# Reading a nanobody interface with a DUF1659 protein

The target is a DUF1659 domain-containing protein from Heliobacteriaceae.

Target sequence: MAVSKSPISASLRLIAQTGTNAKGEPLFQNRDFKGLKPSATDDNVYAAAEALSGLMSIPVSRIARVDTNQLIEA

Starting nanobody, numbered sequentially rather than by an antibody scheme: QLQLVETGGGLVKPGGSLRLSCVVSGFTYDNYGDAWVRQAPGKELEWVSSIFSDVGLTYYEDSVKGRFTISTDNAKNTLYLQMSSLKPEDTAVYYCARLKLTPGGRAPKYAHWGQGTQVTVSS

A model of the two together, with the target as the first chain:
């Protein structure tokens, strides 16, 4: 019996540092862009993220993708 | 030569709708994104919406979310902006742009722009 995963959705996540707290620890803000094609390559997603960050003038610290999958029994 | 031509602007009353079109012709890039930007009288250019069709992403400036829809028709090399629930604050010249996406590049340095189409929302 095999279990496989089936794509449900994907999102692009831009992570920007927005400041520091009173202890000097960094504060971050996530900006998520839903509707990413699960089949989109990481290279193309990264290039789109860089373009978005430039258009939005957000000082992006990290670029991530968030994939959600259903686990199904064959 | 990459060329972009915007159409569909006009005068409309508040609450009305318009659909802007942008026909793209000539040589184009293998990896690109498309955008609508606008400039209201006496204001700086404002990004409105972007679509990155290869990866399936769309994004909207907060003030237009739920009212505007960006889309493409690749068979006709056409970019659209469907605008509804228009407000006087949406009055501007609207430009379409195609953004060259470069691996490792951060800013869209090689954007190409159309000449713009006027949208006026007034009683």

All structures and effects on binding here are computed, and none has been tested by experiment.

## The CDR3 loop and the hydrophobic face of CDR2

The first mutant, G105S with R106L, is likely neutral for binding relative to the starting design. Binder position 105 hydrogen-bonds to target E50 through its backbone, which serine does as glycine did. Position 106 only grazes E50 as either arginine or leucine, so the lost charge apparently contributes little here. The starting design remains the incumbent, the best design so far and the parent of the next mutant.

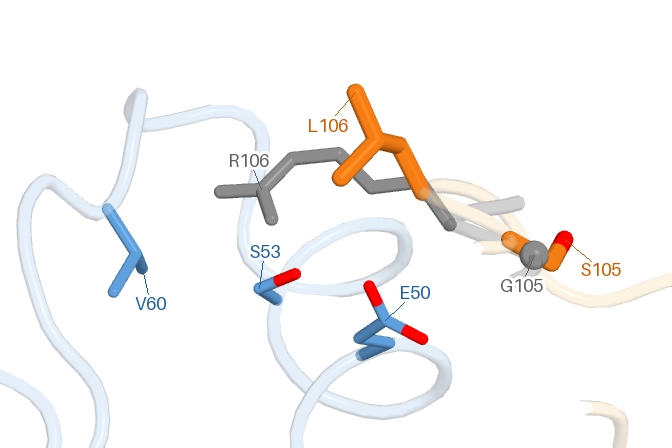
G105S and R106L near target E50, S53 and V60, with old side chains gray, new ones orange and target residues blue. Only one of the repeated predictions is pictured each time, with dashes for its possible hydrogen bonds; the text goes by what most predictions agree on, which may be fewer bonds.

For L57Y, the predicted call is worse. Binder L57, in CDR2, rests against the hydrophobic target residues L12, F33 and L36. Tyrosine may be too bulky or polar for that patch, but the mutant has no reliable modeled placement to confirm this.

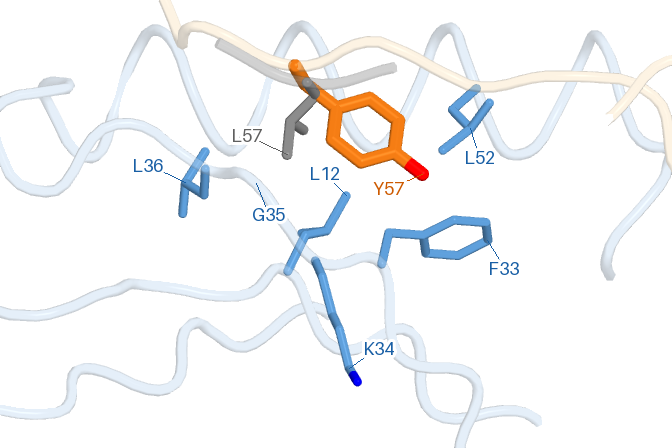
L57Y beside target L12, F33, L36 and L52.

The mutant carrying V55F and Y59K is predicted to bind less tightly than the incumbent. Binder V55 nestles among target L36, A40, N44 and V45, while binder Y59 covers target F33, L52 and M56. Phenylalanine could crowd the first site, and lysine brings a charge to the greasy second one. The mutant's pose is uncertain, and either substitution could be responsible.

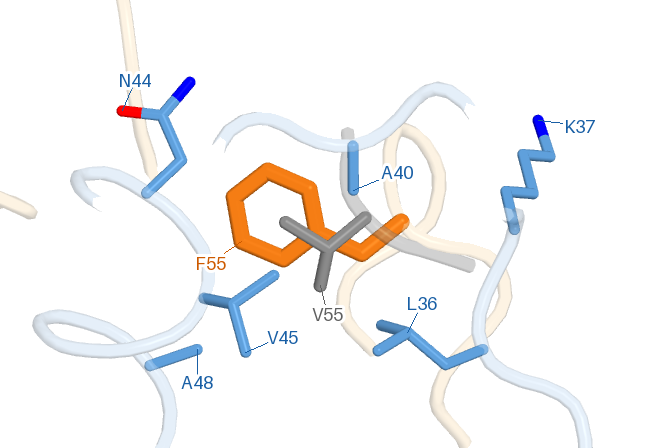
V55F among target L36, K37, A40, N44, V45 and A48.

Incorporating G104H is expected to leave affinity about the same. A faint contact between this CDR3 position and target E50 becomes a backbone hydrogen bond. That brings no evident gain, perhaps because a surface hydrogen bond merely replaces one with water, and the substitution is not kept.

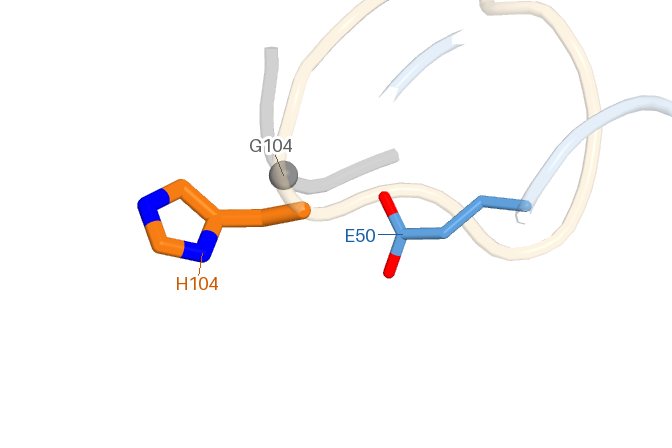
G104H next to target E50.

L57Y with L101W is likely detrimental to binding relative to the incumbent. Besides repeating the tyrosine, this mutant puts a large ring where binder L101 meets target A48. Its new contacts cannot be read with confidence. Since L57Y is already unfavorable alone, we learn only that tryptophan does not rescue it.

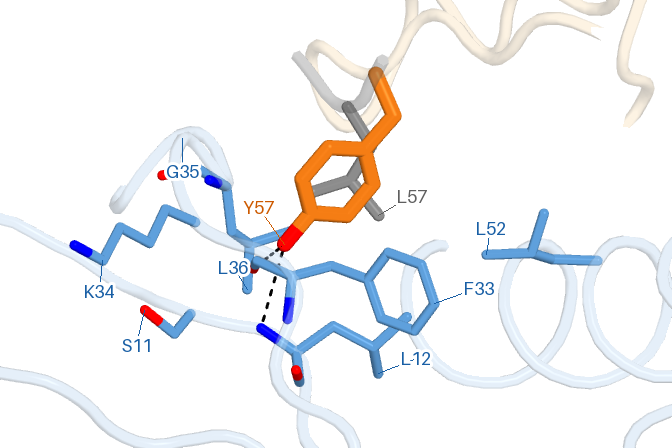
L57Y, from the mutant with L101W, near target L12, F33, L36 and L52.

For L57Y with G105R, the computed call is worse. Arginine could in principle pair with target E50, which binder G105 reaches through its backbone, but no dependable pose emerges to show this. The simplest inference is that replacing binder L57 again does the damage.

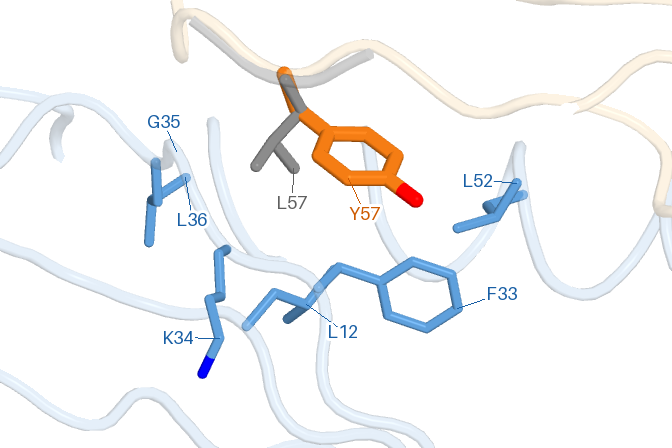
L57Y, from the mutant with G105R, near target L12, F33, L36 and L52.

The S53H and L57K mutant is modeled as binding less tightly than the incumbent. Binder S53 makes a backbone hydrogen bond to target K37, and its fate is unclear because the mutant cannot be placed reliably. Burying lysine against target L12, F33 and L36 would plausibly be costly, although histidine may contribute too. The starting design is still the incumbent.

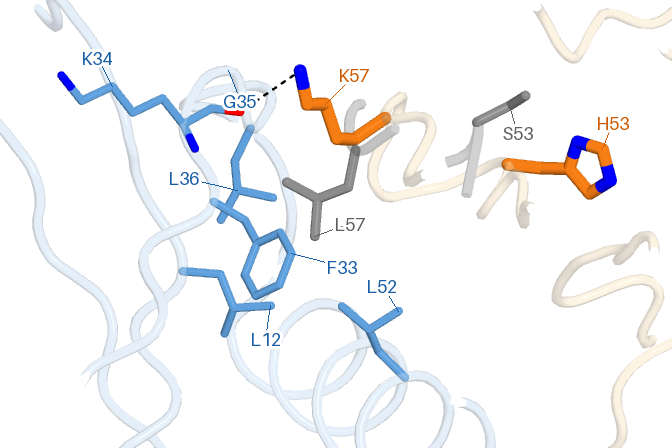
S53H and L57K, with target L12, F33, L36 and L52.

## The surface around target A40 and N44

Incorporating D54N is predicted to boost affinity. Binder D54 lightly brushes target K37, and asparagine extends that light contact to target A40 and N44. Removing a negative charge near a lysine is not an obvious gain, and these slight contacts do not explain it. A neutral amide may simply be cheaper to strip of water. This mutant becomes the incumbent.

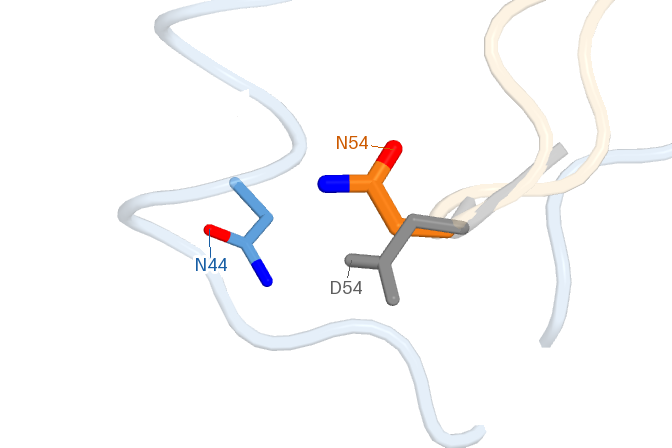
D54N beside target N44.

L57W with Y110R is likely to be strongly detrimental to binding. Binder Y110 has no persistent contact with the target, whereas L57 occupies the hydrophobic patch around target F33. An oversized tryptophan would fit the earlier results at position 57, but without a trustworthy pose or a single substitution, arginine cannot be cleared.

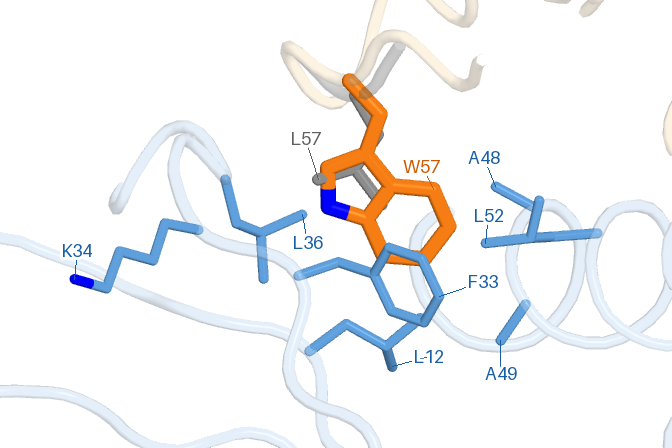
L57W among target L12, F33, L36, A48, A49 and L52.

For V55W with R106Y, the predicted call is far worse. Binder R106 only skims target E50, S53 and G54. Binder V55, in contrast, fills the site by target A40 and V45 and makes a backbone-to-backbone hydrogen bond with target K37. The new pose is unresolved, but both aromatic replacements of V55 accompany losses, suggesting limited room. Neither is tested alone.

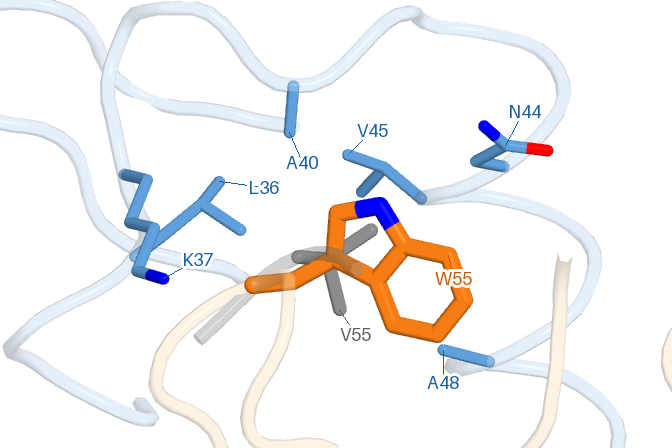
V55W among target L36, K37, A40, N44, V45 and A48.

The N31Y mutant is expected to bind less tightly than the incumbent. Binder N31, in CDR1, lies lightly against target N44 and A47, while tyrosine finds no lasting contact. Binder Y59 gains packing against target R31, evidently without compensating. A small polar side chain seems better suited to this spot on the target helix.

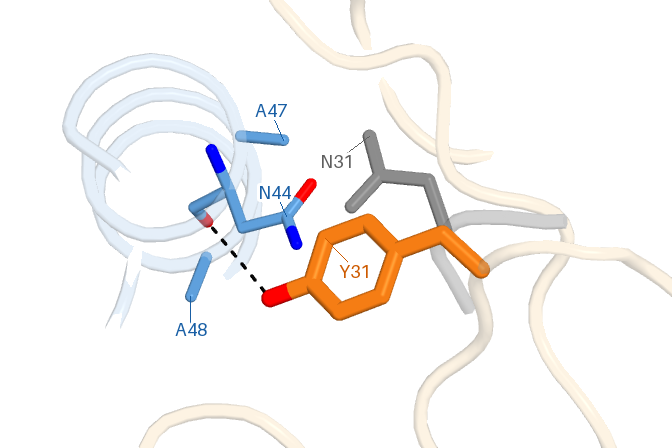
N31Y near target N44, A47 and A48.

## The target helix and the loops facing it

Incorporating P103I and A107P is predicted to boost affinity. Neither original CDR3 residue engages the target steadily. Now binder I103 lies against target D43 and Y46, P107 meets target A51, and binder L101 gains packing on target A48. Isoleucine offers a larger nonpolar surface, and proline may steady the loop along the helix, though their contributions cannot be separated. Both join D54N in the incumbent.

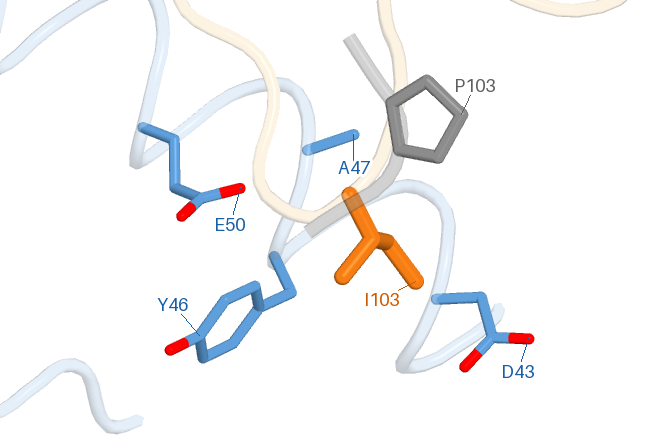
P103I near target D43, Y46, A47 and E50, with the old binder laid onto the new pose.

S53P is likely neutral for binding relative to this incumbent. The backbone hydrogen bond from binder position 53 to target K37 survives. Proline lacks a backbone NH, so the bond presumably uses the carbonyl oxygen, and the serine hydroxyl appears dispensable. The incumbent keeps serine.

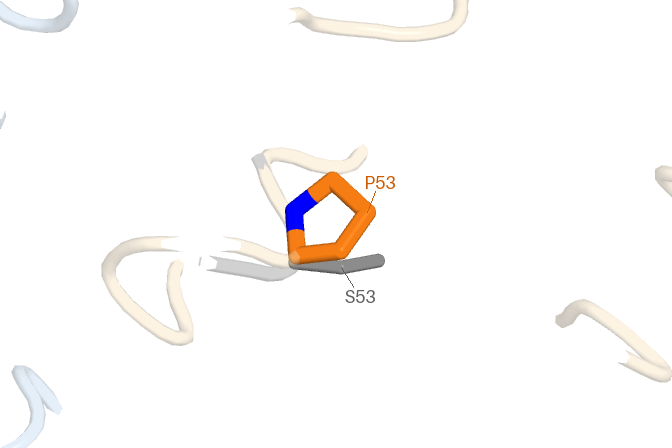
S53P, with no target residue close enough to be drawn.

For F52L with G56E, the computed call is far worse. Binder F52 contacts target A48 and A51, while leucine contacts target A48 and L52. Binder G56 lightly borders the target loop from K34 to K37, and glutamate forms a salt bridge with K37. Binder V55, L57 and L99 also gain contacts, but binder S53 loses its hydrogen bond to target K37, and L101 leaves target A48. Losing the aromatic ring or the glycine's flexibility may outweigh every addition: new contacts need not mean a better design.

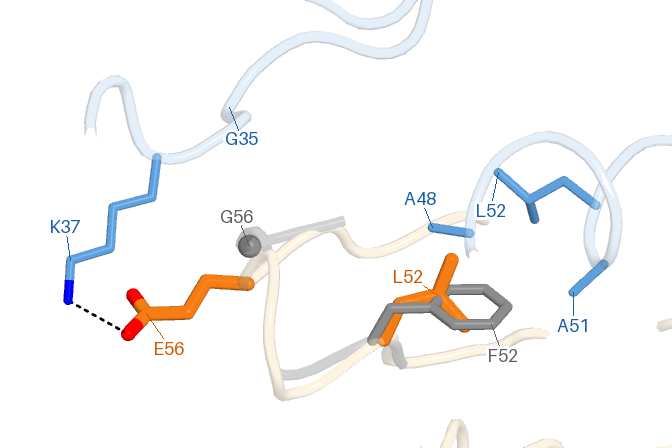
F52L and G56E with target G35, K37, A48, A51 and L52.

The G33A and K100R mutant is predicted to bind about as tightly as the incumbent. Neither binder position makes sustained contact with the target before or after, consistent with conservative changes away from the contact surface. Neither is carried forward.

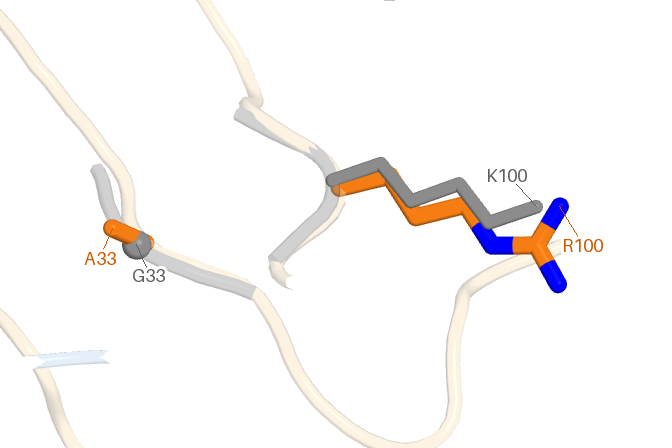
G33A and K100R, with no target residue near enough to be shown.

## The edges near target E50 and K37

Incorporating G105L and K109E is expected to boost affinity. Binder position 105 still only grazes target E50, and position 109 still has no steady partner. The changes appear elsewhere: binder R106 forms a salt bridge with target E50, I103 gains target A47, and L101 shifts from target A48 to A47. This suggests that one or both substitutions reseat CDR3 on the helix. Both enter the incumbent.

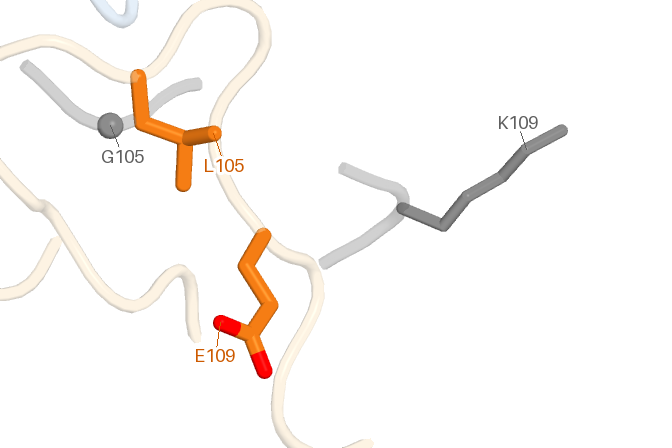
G105L and K109E, with no target residue within drawing range.

G56V with T102N is likely detrimental to binding. Binder position 102 stays peripheral, adding a faint contact with target A47 to that with E50. Valine presses on target K37, while binder S53 loses its hydrogen bond there, L57 loses target F33, and L101 loses target A47. The same hydrogen bond disappears in the G56E mutant, suggesting that a side chain at 56 distorts CDR2, although neither mutant isolates that effect.

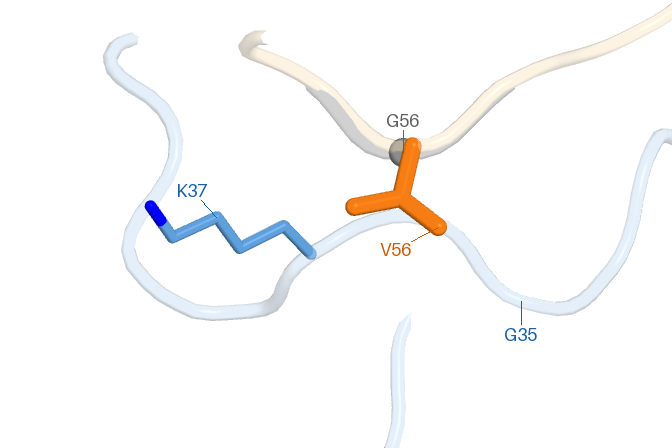
G56V beside target G35 and K37.

For N54S with P108G, the predicted call is worse. Serine gives up asparagine's light contact with target N44, and glycine gives up proline's packing against target A51 and L55. Binder P107 picks up target A51 and L101 moves back to target A48, but binder Y59 and R106 lose their packing on target F33 and E50, respectively. Losing a rigid, nonpolar ring is a plausible cause, though serine may share the blame. The incumbent stands.

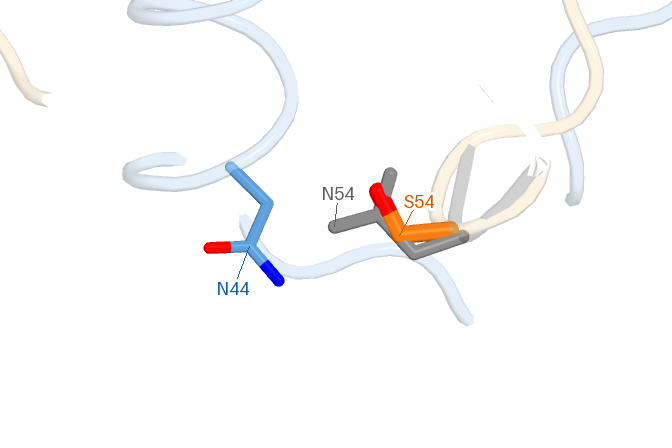
N54S beside target N44.

## The interface as a whole

The best design carries D54N, P103I, G105L, A107P and K109E. It is predicted to bind far better than the starting design, with moderate confidence in the modeled interface.

Final sequence: QLQLVETGGGLVKPGGSLRLSCVVSGFTYDNYGDAWVRQAPGKELEWVSSIFSNVGLTYYEDSVKGRFTISTDNAKNTLYLQMSSLKPEDTAVYYCARLKLTIGLRPPEYAHWGQGTQVTVSS

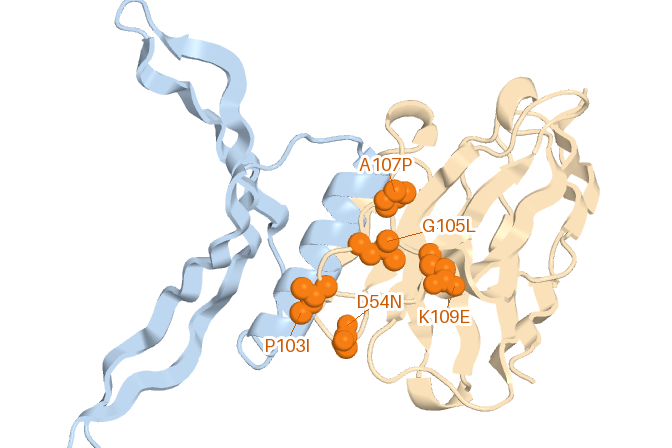
The final complex, with the target pale blue, the binder pale orange and side chains that differ from the start as orange spheres.

The predictions favor a closely fitted hydrophobic CDR2. Binder V55 and L57 supply compact aliphatic side chains around target L36, while aromatic F52 and Y59 cover target A48, A51, L52, F33 and M56. Framework W47 extends this surface to target L55. The backbones of binder positions 53 and 55 hold target K37, apparently helped by glycine at 56. Near target N44, asparagine is favored at binder positions 31 and 54, and N31 hydrogen-bonds to N44 in the final model.

In CDR3, the predictions favor nonpolar side chains along the target helix: L101 and I103 around target A47, and prolines at 107 and 108 against target G54, A51 and L55. Target E50 takes a salt bridge from binder R106 and a backbone hydrogen bond from G104, with the L105 and E109 pair seemingly helping indirectly.

The models disfavor tyrosine at binder positions 31 and 57. With less certainty, because the substitutions come in pairs, they also argue against tryptophan or lysine at 57, aromatics at 55, lysine at 59, replacing G56, and giving up the rings of F52 or P108.